# Side-chain replacements in a minibinder against an actinomycete antibiotic biosynthesis monooxygenase

A loop proline, flanked by a glutamate and a phenylalanine, marked the binding site on this antibiotic biosynthesis monooxygenase from Actinomycetes. The 94-residue minibinder ran its first strand along that loop and the target's last strand, while two other binder strands met a neighbouring helical region. All structures and binding outcomes were computed, and none was measured.

Target sequence: MSTLTLNVRFTAKPGREAELRDLLQGMIEPTLAESGCIRYELYLHPTDPSRMVLLEEWADADALDAHFRTPHLRALATAFQEVLVEPFQLRRFTEIE

Starting binder sequence: SKLKLDDISWMFFVLSSDKEEAVKKLVEKVAEKESKRRGLRALSARSEIKGDKATIYARFLDLKTGEIVNIVYNVDIYLGEKDTFFFLKSRIVN

Folding the sequences together gives this model.
């Protein structure tokens, strides 16, 4: 069964970059503790501080579905609305061999 | 190993735990995004909800060309106690 890889792209509103970074950084530890989370890494754009990416790897679709239902992700929903210039973009990949 | 891109989606959030109301609010947010990013004015929309998925059928006026643009969006629904997340998975221009 192939794992799922996600590239999740965020763009902060002007002046809200540090806030977005702190929110995403705060997601790392609780998300890595979830069953089926293989990788959850935050990357920052080298010259545009508003742009950030989470690189994620999940054991399967059920693990990812459970992630979207967790209290720690849902607790940040309002904060995301306030700090993001637009809805975040999720790119989903399946590993093939 | 190789990776195959399966889909690209956008996450929307609405403050509603009622599925039909939440999809209605999602339609408003999608229309706002289309207006801001693409200059499309929403004319009408309807949605079909089937379980944890919805399909949105929307008609727009392209303000740049004057033409009618019909767009279909496929959506995954994550209903919660007080809010709903959506992943807007596809955007098909007809």

Each variant was made from, and compared with, the working design, meaning the best binder up to that point.

## M11L

Binder M11, in the first strand, lay against target F88 and shared a backbone hydrogen bond with it. Given M11L, the variant was expected to bind less well than the working design. No reliable pose emerged, leaving open whether branched leucine fitted less readily than flexible methionine.

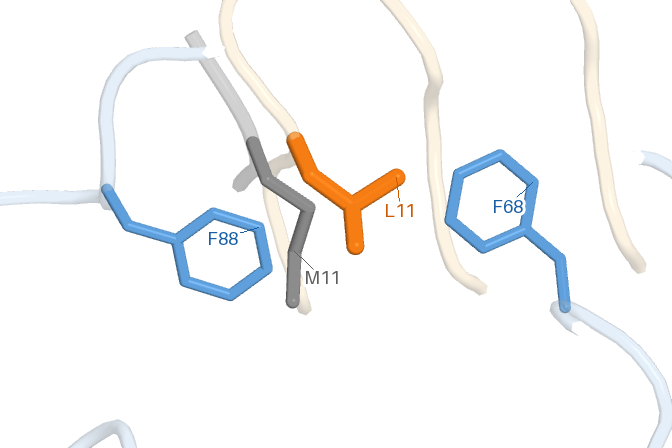
M11L with target F68 and F88, showing the old side chain in gray, the new in orange and target residues in blue. The close-ups each come from a single predicted structure, whose polar contacts are dashed; the text follows the consensus of the predictions, so the two can differ.

## D6F

First-strand binder D6 paired with the backbone of target R92, touched R92 and F93, and hydrogen-bonded to T94. Modelling indicated that D6F weakened the interface. The variant's placement was uncertain, but a phenyl ring cannot reproduce aspartate's hydrogen bonds, which may explain the loss.

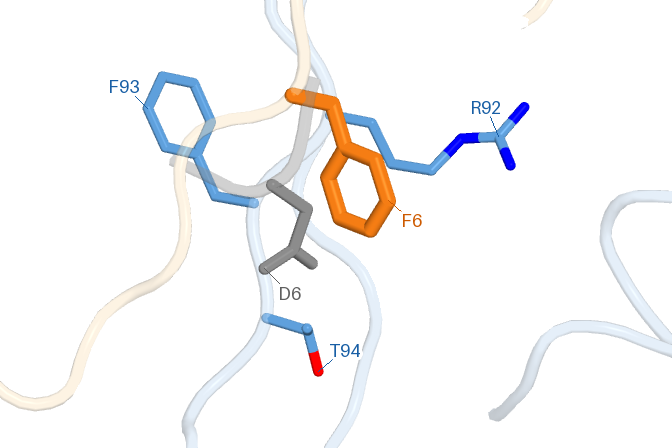
D6F beside target R92, F93 and T94.

## W10G

Binder W10, also in the first strand, covered target E86, P87 and Q89. With W10G introduced, the predicted verdict for binding was severe impairment. The new contacts could not be assigned, but glycine presumably left this surface uncovered and loosened the strand.

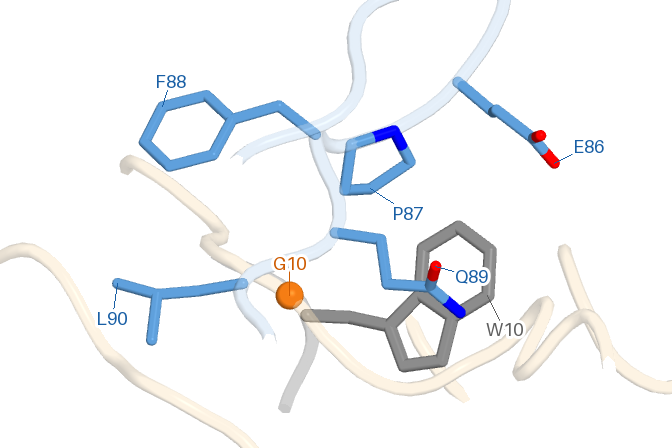
W10G overlaid on the earlier design's pose, with target E86, P87, F88, Q89 and L90.

## L5W

Binder L5 rested on target F93 from early in the first strand. Owing to L5W, the modelled complex weakened. No dependable structure was obtained, so crowding by the larger indole remained a conjecture.

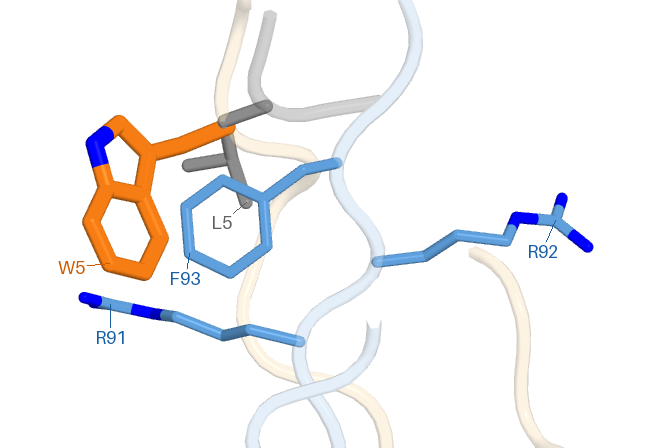
L5W near target R91, R92 and F93.

## W10R

W10R exchanged the binder tryptophan lying over target E86, P87 and Q89 for arginine. The predicted binding outlook was positive, and W10R entered the working design. R10 formed a salt bridge with target E86 and a hydrogen bond to the P87 backbone while still touching P87 and Q89. Binder D7 also gained packing against target R92. Arginine probably suited the loop by combining a long packing surface with a complementary charge.

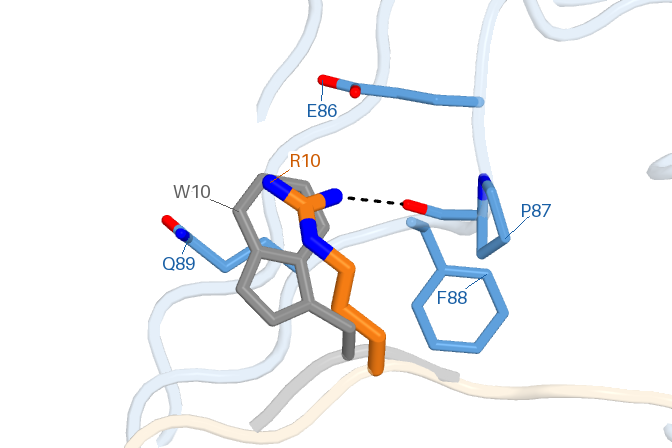
W10R with target E86, P87, F88 and Q89.

## M11L alongside R10

M11L again replaced the binder methionine contacting target F88, now next to binder R10. Given this replacement, predicted binding fell short of the working design's. L11 retained both the backbone bond and the packing with target F88, so the contacts did not explain the decline.

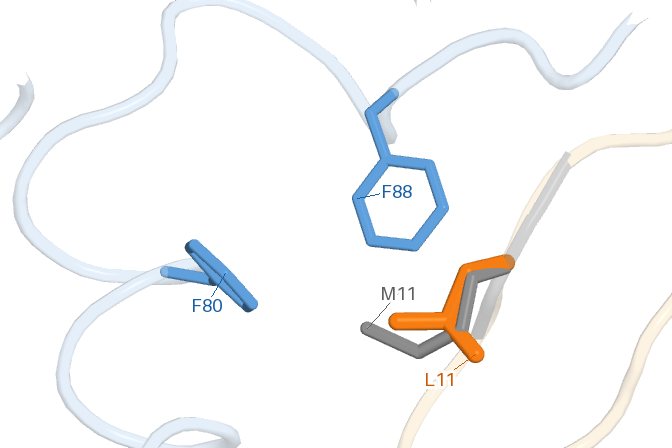
M11L beside target F80 and F88.

## D6E

D6E lengthened the binder aspartate that met target R92, F93 and T94. The model left binding about the same, and aspartate was kept. E6 still paired with the target R92 backbone, touched F93 and hydrogen-bonded to T94, suggesting that a carboxylate served at either length.

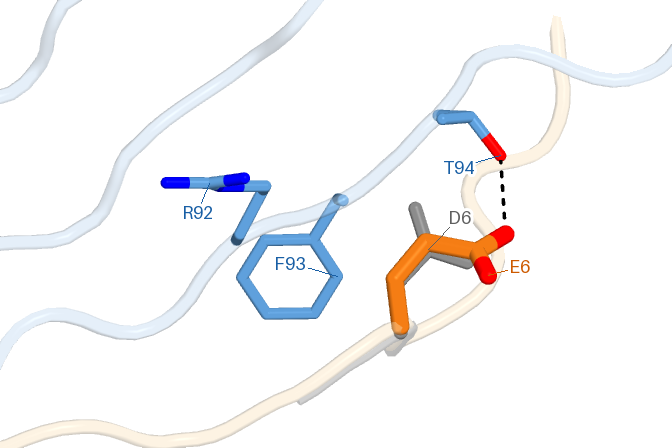
D6E with target R92, F93 and T94.

## F85K

Binder F85, in the fifth strand, leaned on R74 and A77 of the target helix. With F85K in place, binding was predicted to suffer greatly. The complex could not be modelled reliably. Lysine plausibly sacrificed nonpolar packing while bringing a like charge near target R74.

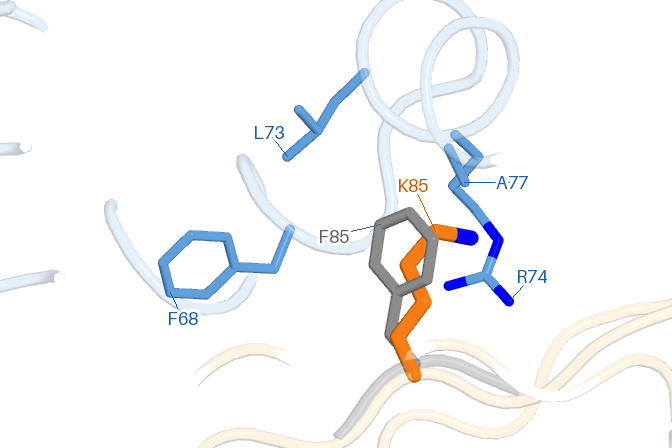
F85K overlaid on the earlier design's pose, with target F68, L73, R74 and A77.

## D7G

First-strand binder D7 met target R92 through both packing and a backbone hydrogen bond. The computed binding outlook for D7G was roughly neutral, and the working design stayed unchanged. G7 kept only the backbone bond, implying that the side chain added little.

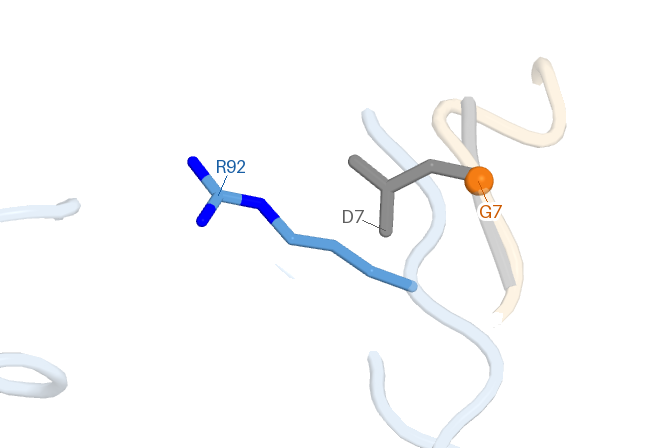
D7G next to target R92.

## K33F

Binder K33 reached from the first helix to target P87. Given K33F, the variant was expected to surpass the working design in binding by a wide margin, and it was carried forward. F33 lay against both target E86 and P87. Aromatic rings stack well on proline, which probably favored phenylalanine over flexible lysine.

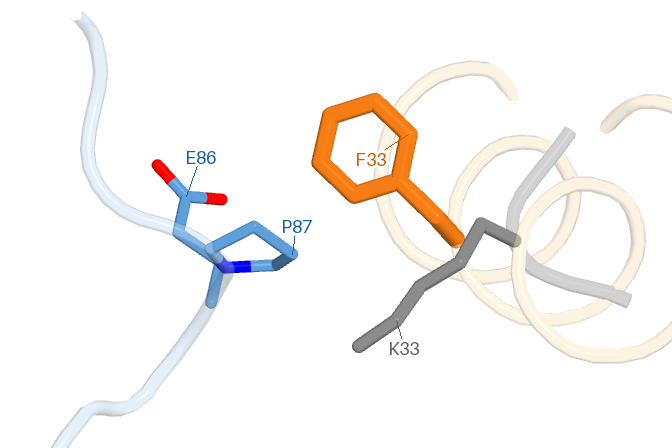
K33F with target E86 and P87.

## F13Y

Binder F13, in the first strand, touched A77 and Q81 of the target helix. According to the model, F13Y strengthened the interface, and it joined the working design. Y13 contacted target T78 and Q81. Elsewhere, binder R10 reached target F88, binder M11 reached target A77, and binder D52 formed a salt bridge with target R69, while binder Y78 lost packing against target D65. The added hydroxyl showed no hydrogen bond to the target, so the benefit may have come from a small resettling of the interface.

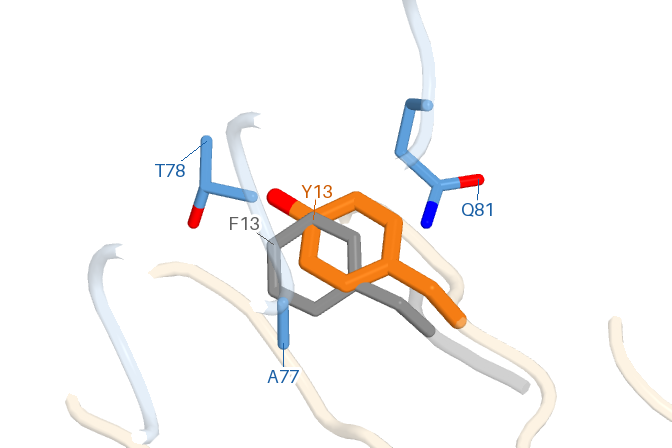
F13Y beside target A77, T78 and Q81.

## Y78V

Fourth-strand binder Y78 hydrogen-bonded to target D65, lay against F68 and R69, and bonded through its backbone to R74. Owing to Y78V, the complex was predicted to weaken. V78 touched only target R69. Binder R10 also lost packing with target P87 and F88, as did binder M11 with target A77. Valine was probably too short to span the patch and offered no hydroxyl.

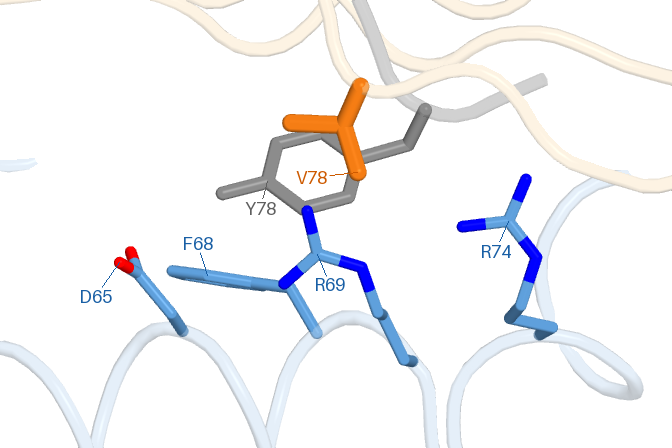
Y78V with target D65, F68, R69 and R74.

## D83V

Binder loop residue D83 held target R74 through a salt bridge and a backbone hydrogen bond, and also hydrogen-bonded to target T78. Once D83V was introduced, the computed verdict was a large loss of binding. V83 merely touched target T78, and a backbone bond to target R74 shifted from binder Y78 to L79. Removal of the charge pair was the likely cause.

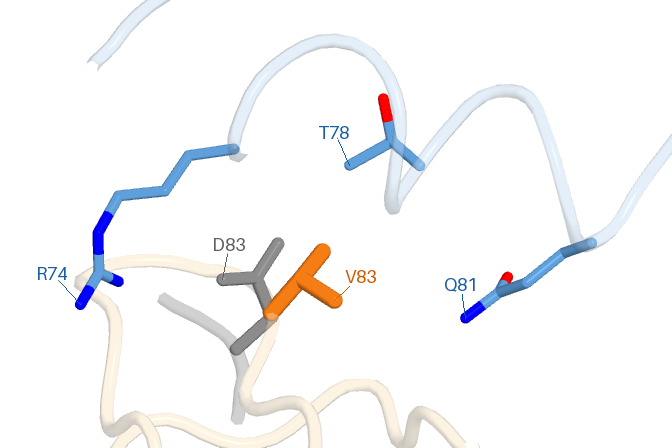
D83V near target R74, T78 and Q81.

## Y13N

Y13N removed the binder ring that rested on target T78 and Q81. The predicted binding outlook was strongly negative. N13 touched target A77 and hydrogen-bonded to Q81, but binder R10 lost packing with target P87 and F88, and binder M11 with target A77. The new polar bonds apparently could not substitute for aromatic bulk.

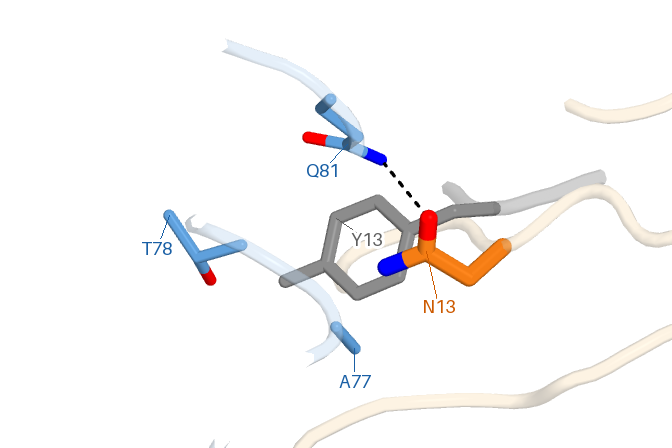
Y13N with target A77, T78 and Q81.

## R37Y

Binder R37, in the first helix, formed a salt bridge with target E86. Given R37Y, the variant was expected to trail the working design in binding. Y37 touched target E86 and hydrogen-bonded to the backbone of target V85, which seemingly did not repay the lost charge attraction.

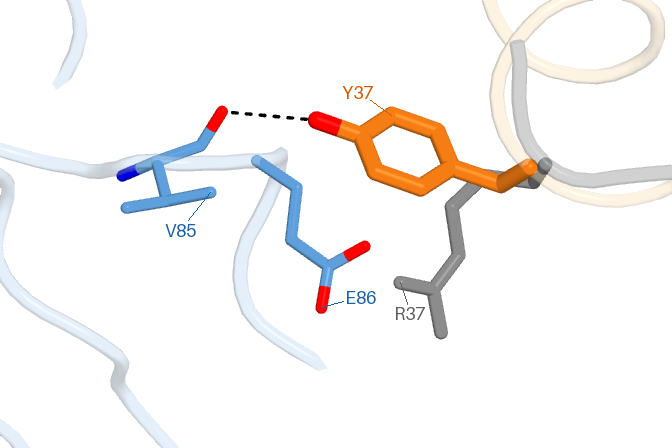
R37Y beside target V85 and E86.

## D52Y

Binder D52 made a salt bridge from its loop to target R69. Modelling indicated a weaker interface with D52Y, and aspartate was retained. Y52 found no lasting target contact, so the missing charge pair probably accounted for the decline.

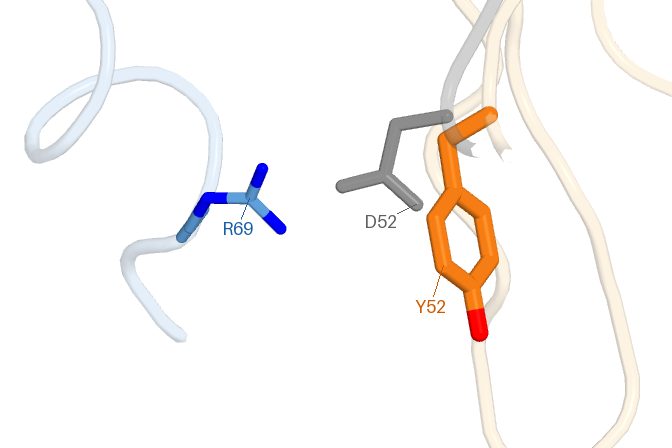
D52Y next to target R69.

## What the predictions favored

The best design, W10R+K33F+F13Y, was predicted to bind far better than the start, and its interface was modelled with confidence.

Final binder sequence: SKLKLDDISRMFYVLSSDKEEAVKKLVEKVAEFESKRRGLRALSARSEIKGDKATIYARFLDLKTGEIVNIVYNVDIYLGEKDTFFFLKSRIVN

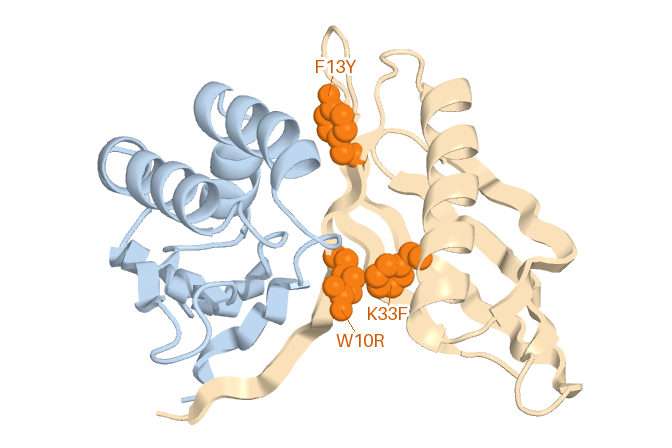
The final complex, with the target in pale blue, the binder in pale orange and side chains differing from the start as orange spheres.

The predictions favored a binder strand paired, backbone to backbone, along target F88 to I96. Within that strand, they preferred leucine to tryptophan at position 5, either acidic residue to phenylalanine at 6, and methionine to leucine at 11, while position 7 tolerated glycine.

Around target E86 and P87, they favored arginines at binder positions 10 and 37 and phenylalanine at 33. The target's helical region was best served by aromatic rings at binder positions 13, 78 and 85, with tyrosine preferred at 13, and by binder aspartates at 52 and 83 opposite target R69 and R74.

The replacements most to be avoided, judging by predicted binding, were those that stripped the side chain from binder position 10, exchanged the ring at 13 or 85 for a small polar or positively charged group, or removed the carboxylate at 83.